Engineer: How does a binder grip a surface that mixes positive charges with hydrophobic and aromatic side chains? That is the problem at this site on a TNase-like domain-containing protein from unclassified Flavobacteriaceae.

The target is: MKKLLLVLFFIPLVSFGQTHSIKRVIDGDTFIIDNGERVRMIGINAPELKDQFGIESKNHLEKLIQYKQVTLVKDDLTKNRDYFKRLLRYVYVGETDISLKMISDGFAKAYLKYKFSKAEQYKLAAKD

The starting nanobody is: DVQLVESGGGLVQPGGSLRLSCAYSGSISSRLFMDWYRQAPGKERELVAGIDLAITNYADSTNYADSVKGRFTISRDSAKNTVYLQMNSLKPEDTAVYYCNALTVSDEGTYDYWGQGTQVTVSS

Structure prediction before any mutation:
Amino acid sequence: MKKLLLVLFFIPLVSFGQTHSIKRVIDGDTFIIDNGERVRMIGINAPELKDQFGIESKNHLEKLIQYKQVTLVKDDLTKNRDYFKRLLRYVYVGETDISLKMISDGFAKAYLKYKFSKAEQYKLAAKD
Amino acid sequence: DVQLVESGGGLVQPGGSLRLSCAYSGSISSRLFMDWYRQAPGKERELVAGIDLAITNYADSTNYADSVKGRFTISRDSAKNTVYLQMNSLKPEDTAVYYCNALTVSDEGTYDYWGQGTQVTVSS
């Protein structure tokens, strides 16, 4: 019996918007950009720094973004900011979705408790 | 509040070395990151190296821009509340004002502190 392969419709993010430099990566799902804003990445949950693999998760995100330009993309299904006033964003380096890469590389889990537009894509990446 | 005092800048010939120091003081009750930035004339301020003072192992706590990897080393002396940037094999392209930055992170938010900067000039 053939499994139905869910082919996600990848629409390239056509954003000729402003890119940001990274001021500091805090942990595997949170960082600060050059204007001082804290960013919480939509749809992932990384281990806390003090927990098992927390340092490895933070270091992996650092390798992906710390000295790169990132593009921040808002999701219409989420608030602009969470309770702690952090920006809720998808994060890209070029065409690479960094949240998705953190999941597929095994350094963060998909966080599916709240609705977001890329939830099915992130869920599939976590199973692999 | 955190106060920062940089020192160690100066004029050096290409291939030479300098060690920058950043002494930090004041209320530090939470996670502390220390970073070195630089700004060359006509350019934007850029991150050069950083250290997460919550992590004691240097391999896990430090990061470097590609342009300085292998030449610059960030380190700490916790007894003196000081962070250092050892700059070796200096090139004219390293000429800039170097700034120490402290970033504190707590449940209440993040706070950003800057030193006044120290000039590094690499010229023959």

Analyst: All structures and outcomes here are computed, not measured. With residues numbered sequentially along each chain, the binder's Asp35, Asp52 and Asp112 initially form salt bridges with target Arg24, Lys58 and Lys23, respectively. Its framework rests against target Tyr67.

Engineer: Are Glu108Phe and Asp112Glu, in the binder's CDR3 loop, likely to harm binding?

Analyst: No, they are predicted to help, and become the baseline. Glu108 has no stable partner, whereas phenylalanine lies against target Tyr83 and Phe84. The longer Glu112 keeps the salt bridge to target Lys23 and adds packing there. Either swap could contribute.

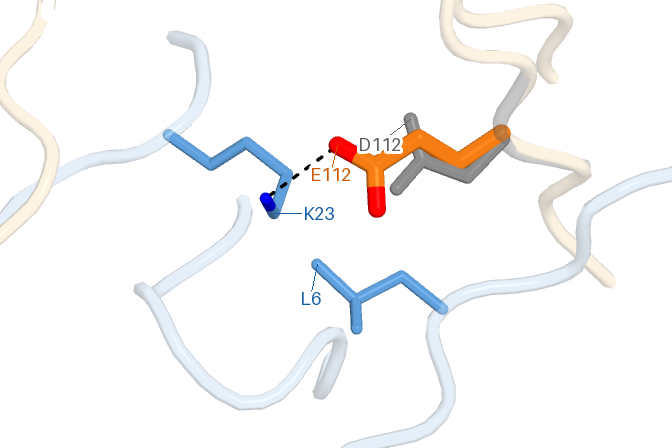
Asp112Glu near target Leu6 and Lys23, with the old binder overlaid on the new pose, the old side chain gray, the new orange and target residues blue. These views use one predicted model apiece and draw its polar contacts as dashes; the text counts only contacts that most of the models share.

Engineer: If the baseline acquires Thr110Val in CDR3, which way does binding move?

Analyst: Upward, most likely, so valine stays. Both residues nestle against target Ile32 and Arg38. Replacing a hydroxyl with a methyl plausibly suits the isoleucine and the arginine's hydrocarbon stem, although some contacts elsewhere drop away.

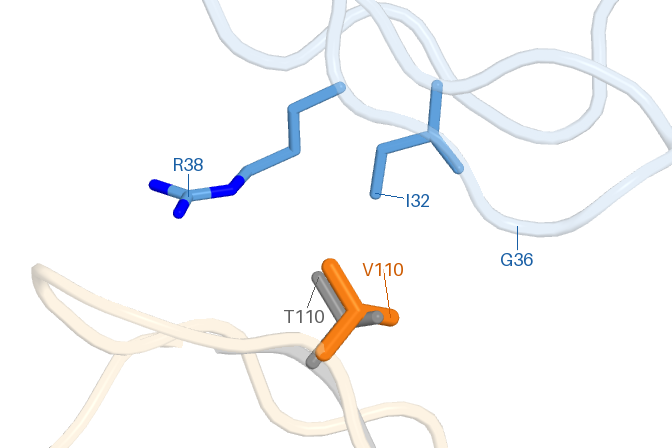
Thr110Val beside target Ile32, Gly36 and Arg38.

Engineer: Do Arg31Gly in CDR1 and Phe108Arg make the binder less effective?

Analyst: Yes, far less in the prediction, so the baseline stands. No reliable pose emerges. Glycine cannot supply Arg31's packing and hydrogen bond to the backbone of target Ile26, while arginine at 108 trades an aromatic ring for positive charge near target Arg38. Both could hurt.

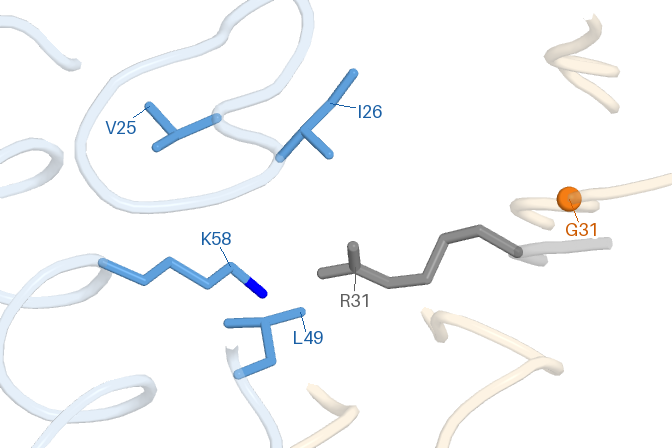
Arg31Gly with target Val25, Ile26, Leu49 and Lys58.

Engineer: Is Ser106Thr with Gly109Ala, both in CDR3, an upgrade?

Analyst: Yes, a predicted upgrade, and both carry forward. Ser106's backbone hydrogen bond to target Arg38 disappears, and Thr106 and Ala109 only graze that residue, as Gly109 does. Local contacts don't explain the gain. The loop may stiffen, and binder Leu47 and Val48 gain contacts with target Tyr67.

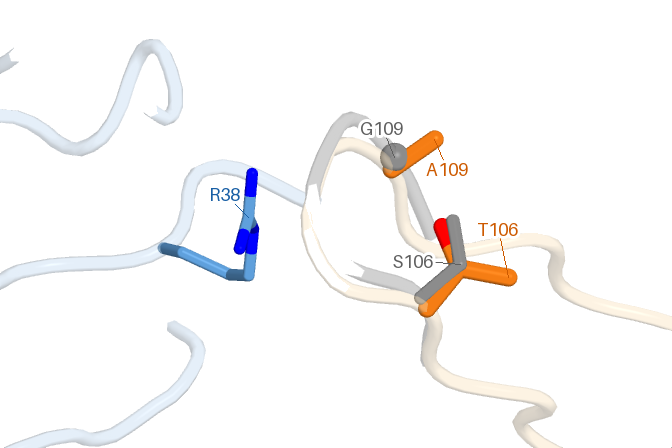
Ser106Thr and Gly109Ala near target Arg38.

Engineer: Are Phe33Met and Asp35Pro, in CDR1, likely to be harmful?

Analyst: Yes, the prediction is much worse, so neither stays. The complex has no dependable pose. Methionine removes the ring lying on target Arg24 and Ile26, while proline removes the salt bridge to Arg24 and may distort the binder's backbone.

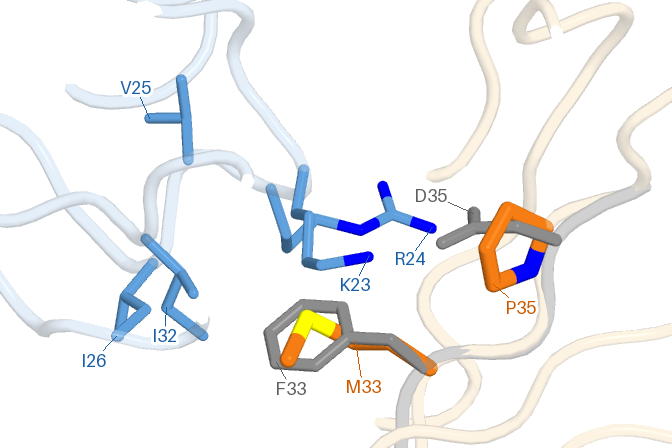
Phe33Met and Asp35Pro overlaid on the earlier pose, near target Lys23, Arg24 and Ile26.

Engineer: Suppose CDR3 takes Asp107Tyr and Ala109Lys. Where does binding go?

Analyst: Downward, most likely, leaving the baseline in place. Like the aspartate, Tyr107 packs against target Phe84 and makes a backbone hydrogen bond to target Arg38. Lys109, like alanine, just brushes Arg38. Losing an acid and adding a base beside that arginine may be the cost.

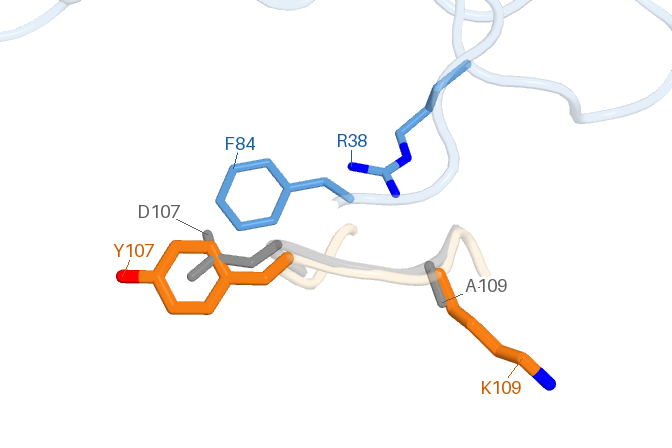
Asp107Tyr and Ala109Lys beside target Arg38 and Phe84.

Engineer: Do Leu103Asn and Phe108Tyr, also in CDR3, reduce effectiveness?

Analyst: Yes, sharply in the model, and both are dropped. Leu103 lightly touches target Lys23, Arg24 and Ile32; asparagine grazes only Lys23. Tyr108 still meets target Tyr83 and Phe84 but loses Phe108's backbone hydrogen bond to target Arg38. Both swaps add polarity, though their effects cannot be separated.

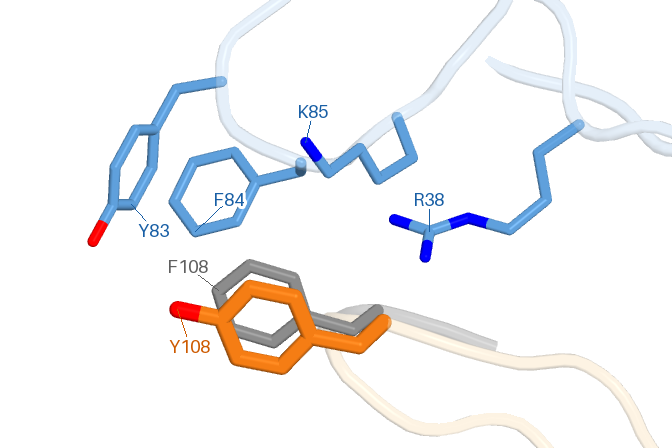
Phe108Tyr among target Arg38, Tyr83, Phe84 and Lys85.

Engineer: Is Asp35Tyr alone an upgrade?

Analyst: No, it is a large predicted downgrade, so aspartate stays. The model cannot place the binder with confidence. A bulky, neutral ring cannot replace the salt bridge to target Arg24, which suggests that this charge pair anchors the interface.

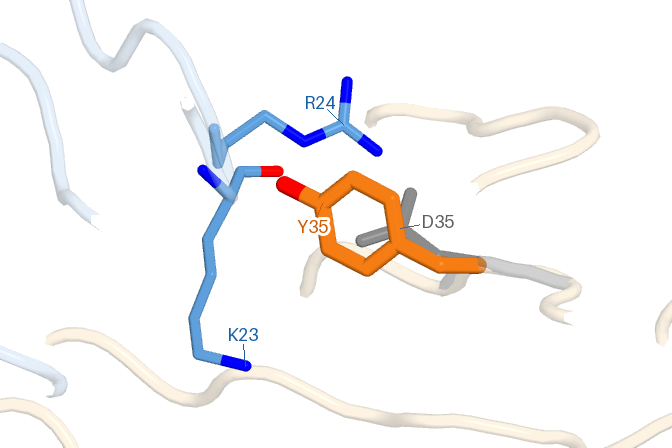
Asp35Tyr overlaid on the earlier pose, beside target Lys23 and Arg24.

Engineer: Would Arg31Trp, with Ile51Trp in CDR2, be harmful?

Analyst: Yes, predicted binding falls steeply, and the baseline holds. Trp31 finds no lasting contact where arginine engages target Ile26. Trp51 only skims target Arg24, losing Ile51's backbone hydrogen bond. Framework contacts with target Tyr67 also thin out, so the large rings may shift the binder's seating.

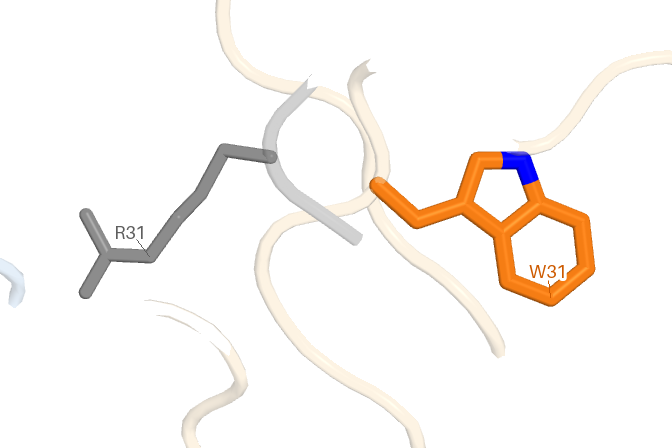
Arg31Trp with the old binder overlaid on the new pose and no target residue close enough to draw.

Engineer: With Asp35Ile alone, which direction does binding take?

Analyst: Far downward, most likely, so it is set aside. No trustworthy pose forms. Isoleucine is much smaller than tyrosine yet equally unable to pair with target Arg24, pointing to lost charge more than bulk.

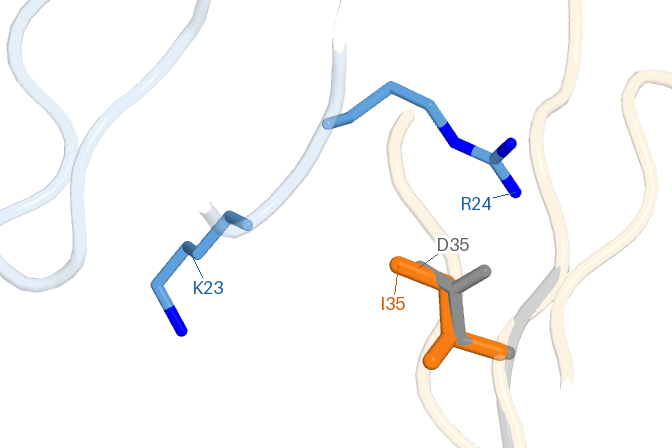
Asp35Ile overlaid on the earlier pose, near target Lys23 and Arg24.

Engineer: Do Phe33Ala and Asp107Glu leave the binder less effective?

Analyst: Yes, much less by prediction, and neither is kept. The pose becomes uncertain. Alanine is too small to cover target Arg24 and Ile26 as phenylalanine does. Glu107 preserves the charge near target Arg38, though its extra length could matter.

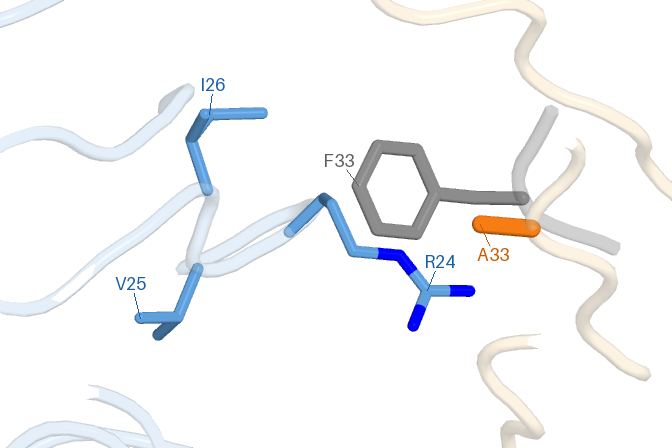
Phe33Ala beside target Arg24, Val25 and Ile26.

Engineer: Does Phe108Gly with Val110Thr improve on the baseline?

Analyst: No, it is a major predicted downgrade, and the baseline remains. Glycine gives up the packing on target Tyr83 and Phe84 and the backbone hydrogen bond to target Arg38. Thr110 makes only glancing contact with target Ile32 and Arg38, where valine packs. Threonine already compares poorly on its own, and the missing ring probably adds to the loss.

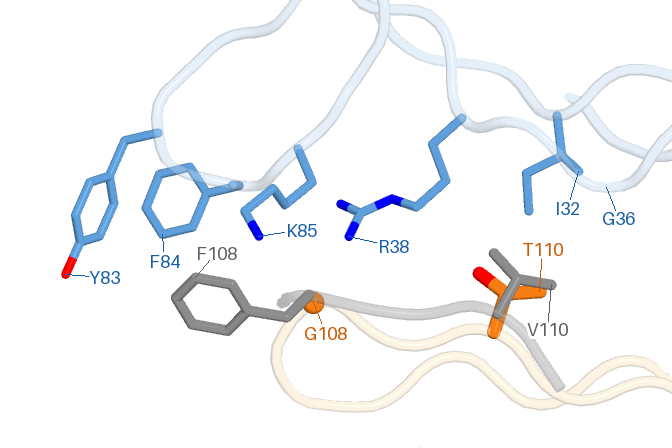
Phe108Gly and Val110Thr with target Ile32, Arg38, Tyr83 and Phe84.

Engineer: Is Phe33Trp with Asp107Glu likely to hurt?

Analyst: Yes, it is predicted to bind worse and is not adopted. Trp33 retains the packing on target Arg24 and Ile26, and Glu107 retains the contacts with target Arg38 and Phe84, but some framework contacts vanish. The alanine design shares Glu107 and fares far worse, suggesting that position 33 benefits from a large ring.

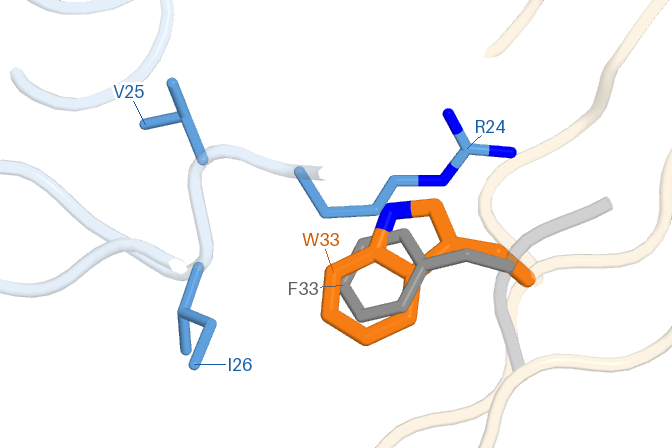
Phe33Trp against target Arg24, Val25 and Ile26.

Engineer: If the baseline gains Asp35Gln and Asp107Leu, how does binding shift?

Analyst: Steeply downward, most likely, so both aspartates stay. No convincing pose appears. Glutamine can hydrogen-bond but lacks the charge to pair with target Arg24, and leucine removes an acid near target Arg38. The single swaps at 35 suggest that the first loss could suffice.

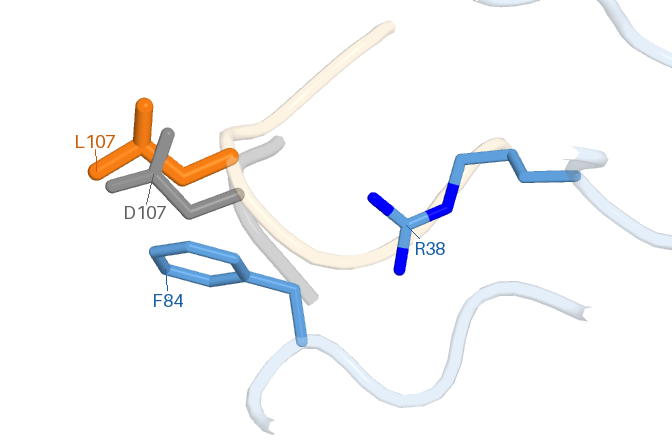
Asp107Leu overlaid on the earlier pose, beside target Arg38 and Phe84.

Engineer: Do Arg31Val and Phe108Tyr weaken the binder?

Analyst: Yes, greatly in the prediction, so the baseline is unchanged. Valine loses arginine's hold on target Ile26, presumably lacking both the reach and a side-chain hydrogen-bond donor. Tyr108 keeps its contacts with target Arg38 and Phe84 here, but leaves target Tyr83. Neither swap can be blamed alone.

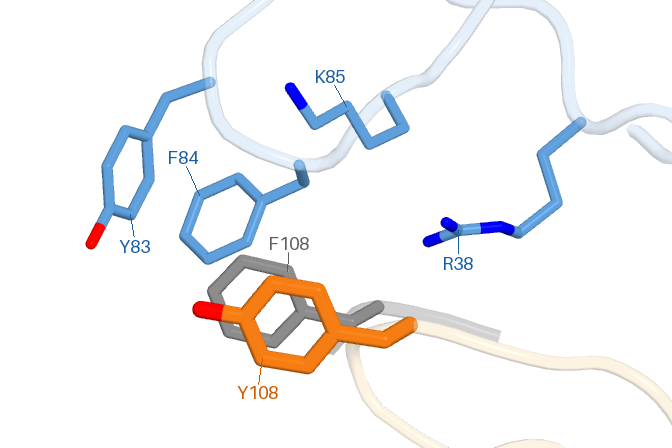
Phe108Tyr near target Arg38, Tyr83, Phe84 and Lys85.

Engineer: Is Gly50Ser, in CDR2, an upgrade?

Analyst: No, it is a predicted downgrade, and glycine stays. Gly50 sits lightly against target Arg24 and Tyr67; serine grazes only Arg24. Backbone hydrogen bonds from binder Val48 and Asn63 to target Tyr67, and from binder Asp60 to target Lys58, disappear. Even a small side chain may disturb this fit.

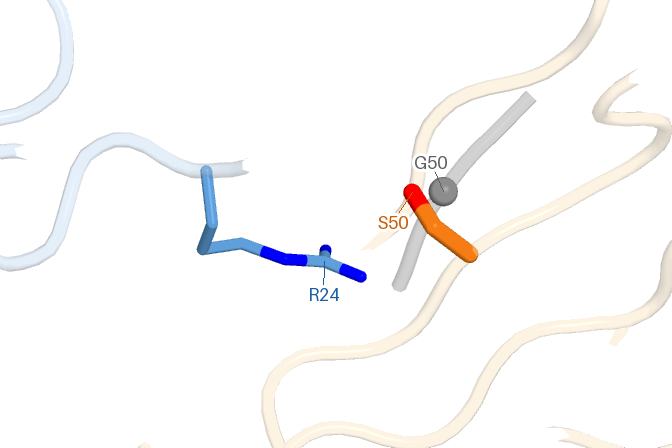
Gly50Ser beside target Arg24.

Engineer: Which design comes out best overall?

Analyst: The one carrying Ser106Thr, Glu108Phe, Gly109Ala, Thr110Val and Asp112Glu. It is predicted to bind far better than the start, with a confidently modelled interface.

Its sequence is: DVQLVESGGGLVQPGGSLRLSCAYSGSISSRLFMDWYRQAPGKERELVAGIDLAITNYADSTNYADSVKGRFTISRDSAKNTVYLQMNSLKPEDTAVYYCNALTVTDFAVYEYWGQGTQVTVSS

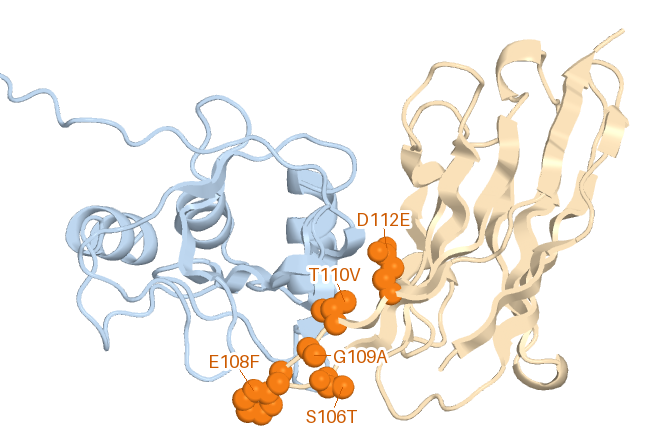
The final complex, with the target pale blue, the binder pale orange and side chains that differ from the start as orange spheres.

Engineer: What does this target want from a binder?

Analyst: The predictions favor acids facing its positive charges, with close packing alongside. The clearest case is binder Asp35 against target Arg24, where every neutral replacement tried loses the pose. They also favor binder Glu112 at target Lys23 and Asp107 near target Arg38.

For packing, they favor binder Phe33 on target Arg24 and Ile26, Phe108 on target Tyr83 and Phe84, and nonpolar Val110 on target Ile32 and Arg38. Binder Arg31 supplies a long donor to the target's Ile26 backbone. Support for positions 31, 33, 107, 108 and 112 comes only from paired swaps, as does that for Thr106 and Ala109.

They argue against neutralizing position 35, stripping the aromatic rings, adding positive charge near target Arg38, or enlarging binder Gly50, which appears to leave room for the framework to settle on target Tyr67.